# Substitution analysis of a minibinder against an ArsR/SmtB family transcription factor

Target, a bacterial ArsR/SmtB family transcription factor: MKKSIVKNEDVLDEVALSISERDVELISSALTSPRRLQILKDVGAASGPYACTAISQSLQISAATLSYHIKELERAGLVEVIRDGKFMLLTLKREVLRAYAGYLSGF

Starting minibinder, 77 residues: SPPDVLENPIYLFYLFLNNPEELAELVTSEEILEEVKREYREAIKELENDPDEDRDKIIEAMKELFRKFMEYVKEIN

Computed backbone of the complex, before any changes:
């Protein structure tokens, strides 16, 4: 049965990874910045929540600039911000990135 | 808490950009208010020389959110 309406792993994957057109717009906009892309790479390479102070030092950017970029990434759903006392940490939301990649690859 | 927020400029500006009303509620003294104002003015000076492609957007967002922050401070006090 090659053309079953109910069968396709692609259909199931699409449903499980579906994201809204608004989500796509926000993610696409967030990814236009080289600095935001580098933040995602650094956070994604970390083995756990990653300190924002390490990001500001590595990228050599001010607290205000970094905070703006973190806000844009969070608004797009790409990172989670965790406050641990006076420390601010980021984690990458990999499931959102996978859904976005799946959306693009399903054209 | 108010002291912790002032010790981490990244969190200060994150809260400022996302929830200026919450930041205004943490301003429990004139000394805290003046420290927030000083941090804001220093941030704007740094941003004016930042080569970031989003520099002007960041400055505009900071100015608008500072205006909202000051409005909330007035409403609370």
């Amino acid at each position: 049965m090659k053309k079953s309406i109910v069968k396709n792993e692609d259909v199931l994957d699409e449903v499980a990874l579906s994201i809204s057109e608004r989500d796509v717009e926000l993610i696409s906009s967030a990814l236009t910045s080289p600095r935001r892309l580098q933040i995602l790479k650094d956070v994604g390479a970390a083995s756990g929540p990653y300190a924002c102070t390490a990001i500001s030092q590595s990228l050599q950017i001010s607290a205000a600039t970094l905070s703006y970029h973190i806000k844009e990434l969070e608004r797009a759903g790409l990172v989670e911000v965790i406050r641990d006392g006076k420390f601010m940490l980021l984690t990458l939301k990999r499931e959102v990135l996978r859904a976005y990649a799946g959306y693009l690859s399903g054209f | 808490s108010p002291p912790d927020v002032l010790e981490n400029p990244i969190y200060l500006f994150y809260l400022f950009l996302n929830n200026p009303e919450e930041l205004a509620e943490l301003v429990t003294s004139e000394e805290i208010l003046e420290e927030v104002k000083r941090e804001y003015r220093e941030a704007i000076k740094e941003l004016e020389n930042d080569p970031d492609e989003d520099r002007d957007k960041i400055i505009e967002a900071m100015k608008e959110l500072f205006r909202k922050f000051m409005e909330y401070v007035k409403e609370i006090n």

The site centred on the target helix containing A63 through E74. Binder helix 1 lay against this helix and the target's strand residues V81, R83 and M88, while an acidic binder loop (D50, D52 and D54) faced target R35 and R36. All structures and binding effects came from computation rather than measurement.

Each mutant was compared with the reference, meaning the best design up to that point, initially the starting sequence.

## 1. N18T

In the N18T mutant, the predicted interaction with the target was greatly strengthened. This helix 1 position packed against target K71 both before and after, and binder L17 gained packing against the same lysine. The compact, less polar threonine may have let the helix settle better around K71, although the contacts only partly explained so large an effect. N18T was carried forward.

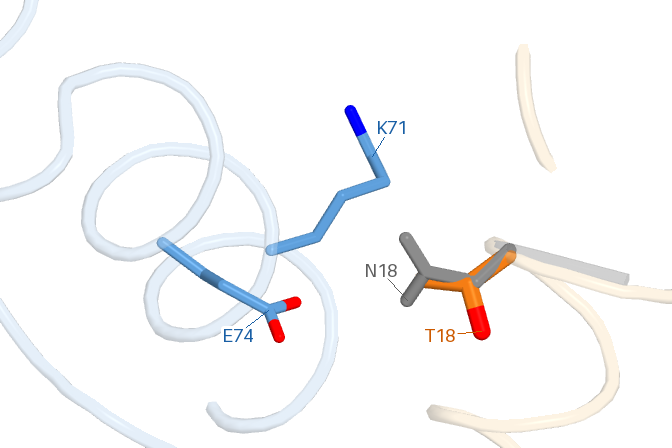
Binder N18T, with the old side chain in gray, the new one in orange, and target K71 and E74 in blue. Only one of the repeated predictions is pictured each time, with dashes for its possible hydrogen bonds; the text follows the consensus of the predictions, so the two can differ.

## 2. A61L

With A61L in place, the binder appeared to match the reference in predicted binding. Leucine, like alanine, rested on target Y68 from helix 4. Binder D54 gained contact with Y68 while binder L47 lost contact with target A64, so the added bulk seemed only to redistribute packing. The reference was unchanged.

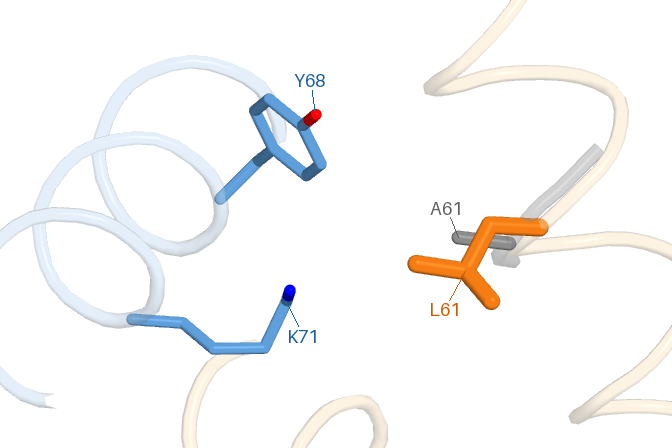
Binder A61L with target Y68 and K71.

## 3. P51D

The binder bearing P51D was predicted to perform like the reference. The loop proline had only grazed target R35, whereas aspartate formed a salt bridge with it. Binder D50 and D52 already paired with that arginine, which may have left little for another carboxylate to add. P51D was not kept.

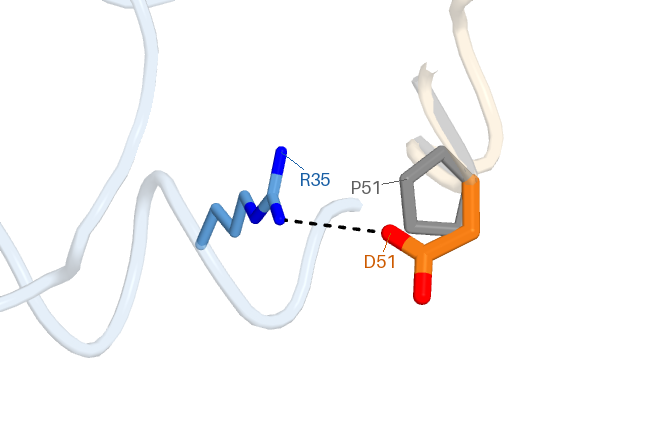
Binder P51D with target R35.

## 4. Y11L and L65G

With Y11L and L65G together, computed binding improved. In helix 1, leucine gave up the tyrosine's hydrogen bond to target R83, kept its packing against R83 and M88, and also reached K86. Position 65, in binder helix 4, had no consistent target contact in either form. Elsewhere, the salt bridge from binder E7 to target K86, seen in the starting design, reappeared, and binder M62 met target A64.

Leucine plausibly suited a surface formed by methionine and the aliphatic stems of arginine and lysine, but neither substitution was tested alone. Both joined N18T in the new reference.

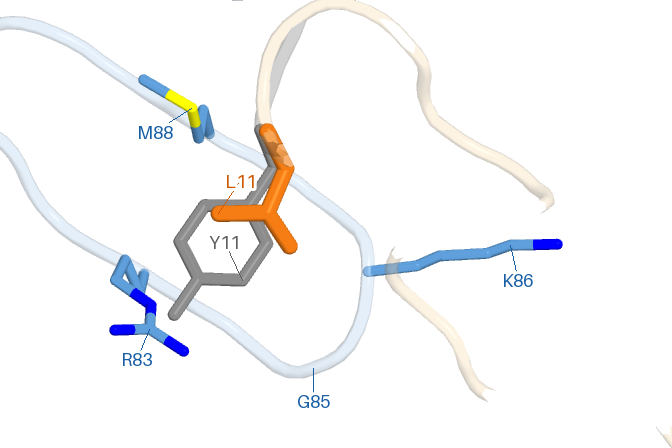
Binder Y11L with target R83, G85, K86 and M88.

## 5. E21R

E21R appeared inconsequential for predicted binding. Neither side chain at this helix 2 position engaged the target persistently, which probably explained why a charge reversal was tolerated. It was not retained.

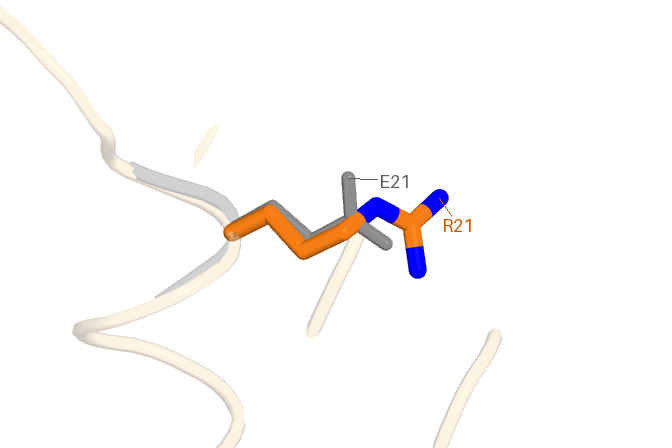
Binder E21R, with no target residue near enough to be drawn.

## 6. E46F and D52Q

Carrying E46F and D52Q, the binder was expected to bind about as readily as before. In helix 3, phenylalanine lay against target S62 as glutamate had. In the loop, D52 had packed and formed a salt bridge with target R35 and hydrogen-bonded to H69; glutamine instead hydrogen-bonded to target T65. Binder D50 lost its bonds to R35 and T65, and binder L47 left target A64.

These losses cost little overall, perhaps because water competes for such polar contacts. The reference stood.

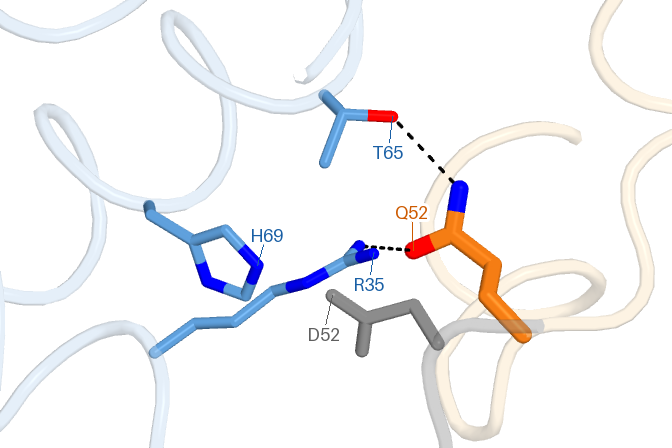
Binder D52Q with target R35, T65 and H69.

## 7. L11W

In the L11W mutant, the modelled interaction with the target was preserved. Tryptophan kept target R83 and M88, exchanged K86 for V81 and F87, and hydrogen-bonded to the F87 backbone. Binder V5 also reached R83. The loss of salt bridges from binder E7 to target K86 and from binder E22 to target R83 may have offset these gains. Leucine was retained.

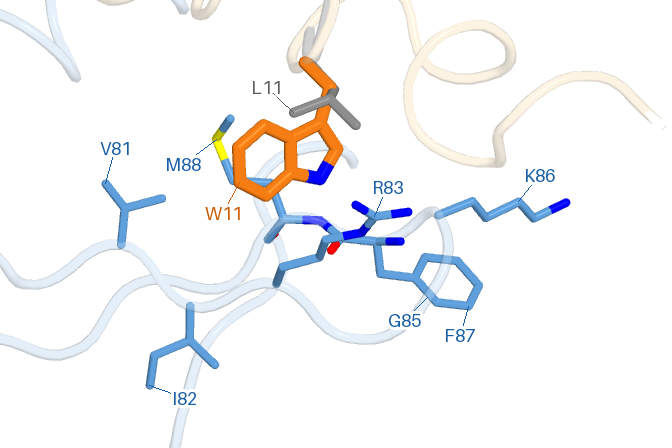
Binder L11W with target V81, R83, K86, F87 and M88 among its neighbours.

## 8. D4N

With D4N in place, predicted binding appeared level with that of the reference. This loop residue near the binder's N terminus kept its packing against target K86 but no longer met G85. The aspartate had formed no salt bridge with the lysine, consistent with its charge being dispensable. D4N was set aside.

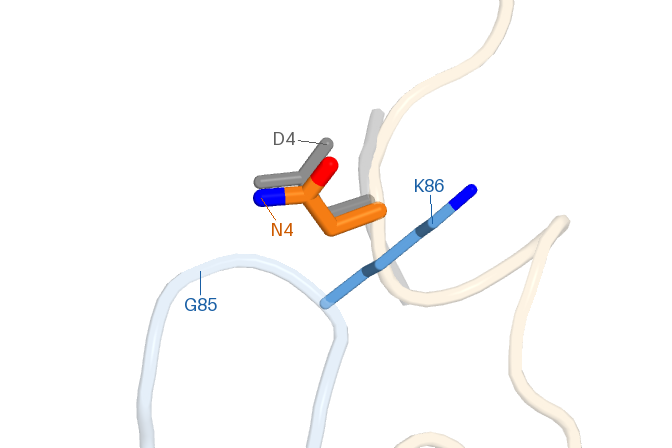
Binder D4N with target G85 and K86.

## 9. T18W

The binder bearing T18W was predicted to underperform the reference. Threonine had contacted only target K71, whereas tryptophan also spread over E74 and R75 and hydrogen-bonded to E74. These added contacts did not explain the decline; the bulky ring may have been awkward to accommodate against the target helix. Threonine stayed.

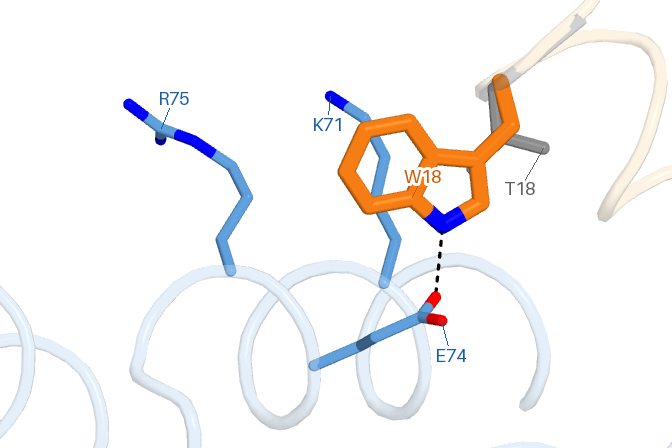
Binder T18W with target K71, E74 and R75.

## 10. E46T and D52Y

As for E46T with D52Y, computed binding was essentially unaffected. Threonine only brushed target S62, against which glutamate had packed. Tyrosine still lay on target R35 but lacked the aspartate's salt bridge and its hydrogen bond to H69. The hydrogen bond from binder D50 to target T65 and the salt bridge from binder D54 to target R36 also disappeared, again suggesting a forgiving loop. Neither substitution was kept.

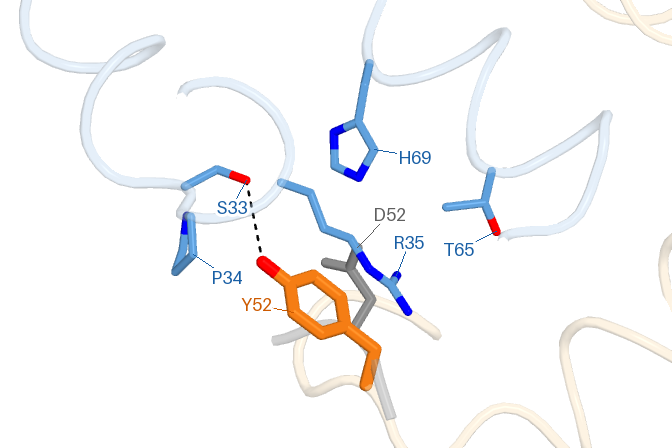
Binder D52Y with target S33, P34, R35, T65 and H69.

## 11. I10V and M70L

The pair I10V and M70L appeared neutral for predicted binding. In helix 1, I10 had occupied a largely nonpolar patch of target C52, T53, A63, L66 and M88, with its backbone hydrogen-bonded to S67. Valine kept most of this packing, lost T53, and touched S67 without the hydrogen bond. The backbone bond from binder Y14 to S67 was also lost. Binder position 70, in helix 4, made no lasting target contact with either side chain. The reference remained in place.

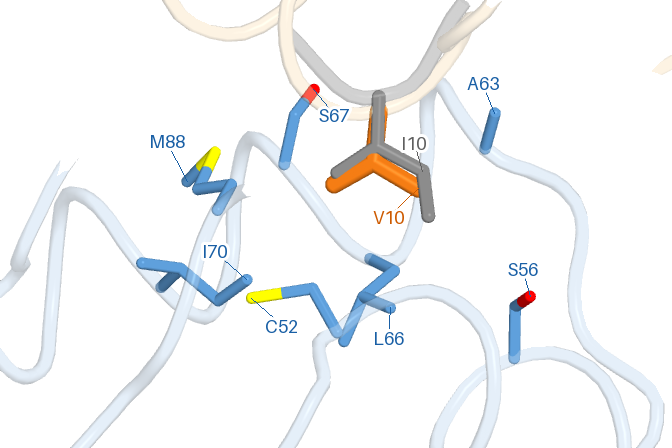
Binder I10V from the double mutant, with target C52, S56, A63, L66, S67, I70 and M88.

## 12. I10V

Given I10V alone, the binder was expected to bind the target much as before. The contact changes repeated those of the double mutant, including the lost backbone bonds to target S67. Valine therefore seemed to cover the patch adequately without any compensation from M70L. Isoleucine was retained.

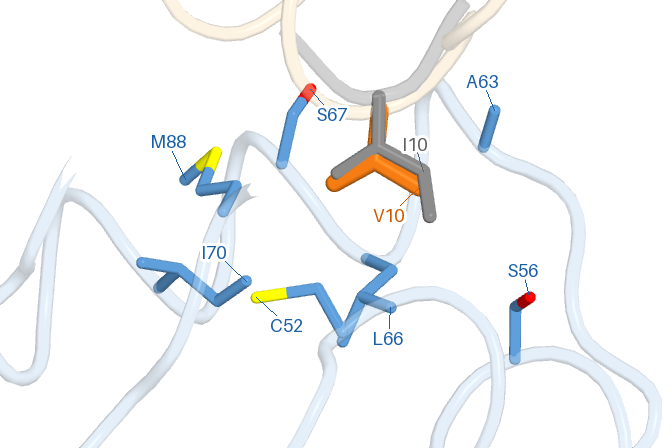
Binder I10V alone, with target C52, S56, A63, L66, S67, I70 and M88.

## 13. Y14I and D52E

In the mutant combining Y14I and D52E, the predicted interaction was greatly weakened. From helix 1, Y14 had packed against target I70, E74, V81 and M88, hydrogen-bonding to E74 and, through its backbone, to S67. Isoleucine touched S67, I70 and M88 but lost V81, E74 and the hydrogen bonds. Binder I10 also parted from M88.

In the binder loop, E52 preserved the salt bridge to target R35 and the hydrogen bond to H69, although its packing moved to T65 and binder D50 lost its bridge to R35. Since earlier changes at position 52 had been tolerated, Y14I was the likelier cause, but it was not isolated. The pair was discarded.

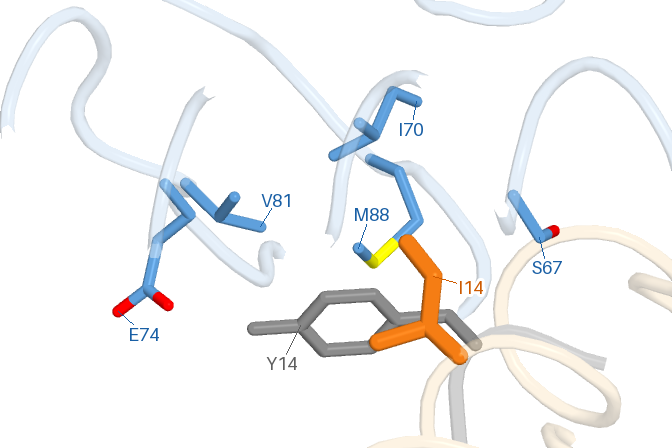
Binder Y14I with target S67, I70, E74, V81 and M88.

## 14. Y14A and E22K

With Y14A and E22K in place, the binder appeared to fall short of the reference in modelled binding. Of the tyrosine's target partners, alanine retained only M88. In helix 2, lysine abolished the salt bridge from binder E22 to target R83. Either loss could have contributed, and the contacts did not explain why the decline was milder than in the preceding mutant. Neither substitution was carried forward.

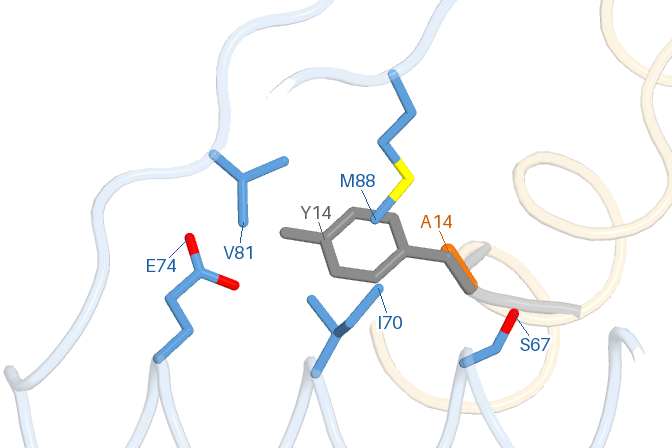
Binder Y14A with target S67, I70, E74, V81 and M88.

## 15. T18Y and A61M

The binder bearing T18Y and A61M underperformed the reference in the predictions. Tyrosine merely skimmed target K71 and E74, where threonine had packed against K71, and binder Y14 lost its packing on E74. Methionine kept the alanine's contact with target Y68, with which binder D54 gained packing and a hydrogen bond. Given the results for A61L and T18W, the ring at position 18 was the more probable liability. The reference was kept.

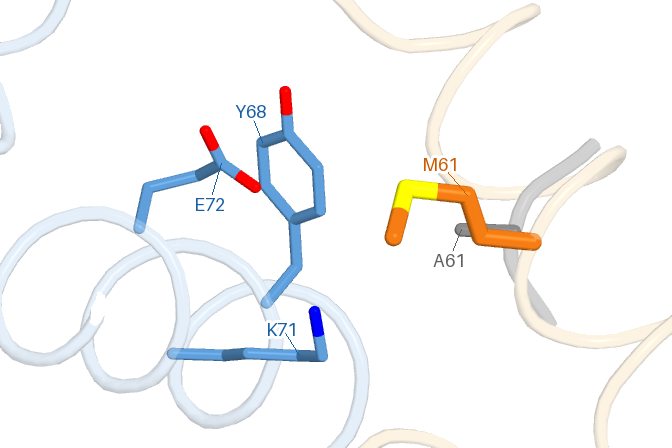
Binder A61M with target Y68, K71 and E72.

## 16. F13Y and D50S

In the case of F13Y with D50S, predicted binding was largely unaffected. In helix 1, either aromatic ring covered target A63 and A64. Serine gave up the loop aspartate's salt bridge to target R35 and hydrogen bond to T65, keeping only a glancing contact with T65. Binder D52 shifted its packing from R35 to T65, binder Y14 lost its backbone bond to target S67, and binder M62 left target A64. The preserved ring packing may have been enough to hold the interface. The pair was not adopted.

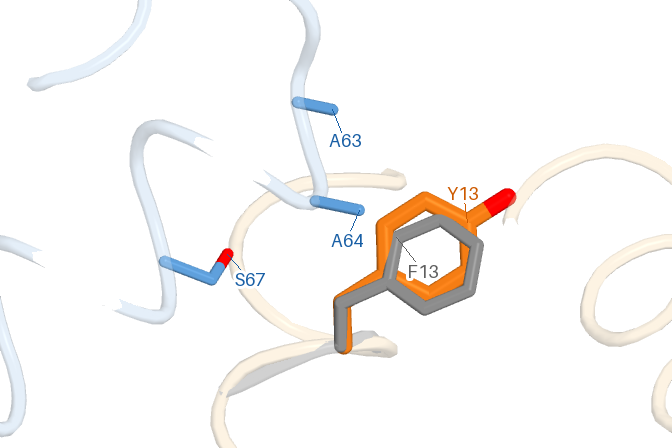
Binder F13Y with target A63, A64 and S67.

## Final design and preferences of the target

The best design carried N18T, Y11L and L65G and was predicted to bind far better than the starting design.

Final sequence: SPPDVLENPILLFYLFLTNPEELAELVTSEEILEEVKREYREAIKELENDPDEDRDKIIEAMKEGFRKFMEYVKEIN

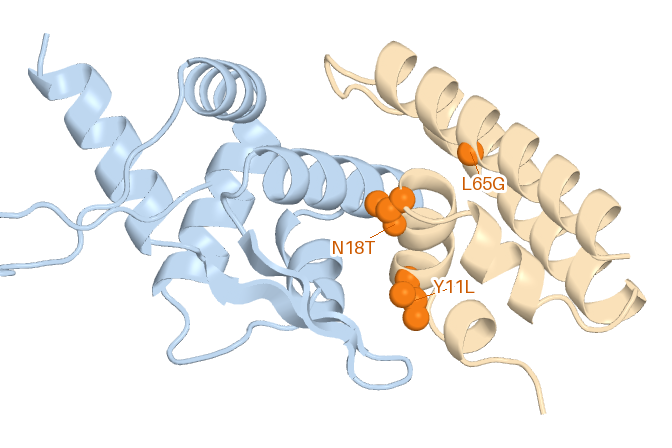
The final complex, with the target in pale blue, the binder in pale orange, and side chains that differ from the start as orange spheres.

The predictions favored an interface carried by binder helix 1. Tyrosine at position 14 bridged the target's nonpolar I70, V81 and M88 and its charged E74, and both mutants that replaced it fared worse, though each had a second substitution. At position 18, compact threonine against target K71 was the best residue tried. Position 10 accepted isoleucine or valine, and position 13 phenylalanine or tyrosine. At position 11, leucine and tryptophan served about equally against target R83 and M88, although leucine's advantage over tyrosine could not be separated from L65G.

The binder's acidic loop complemented target R35 and R36, but it tolerated the loss of individual salt bridges and gained nothing evident from another. Extra bulk at binder positions 46 and 61 likewise brought no apparent benefit. Overall, the predictions favored keeping hydrophobic coverage along helix 1, and avoiding both smaller aliphatic replacements for Y14 and large aromatic side chains at position 18.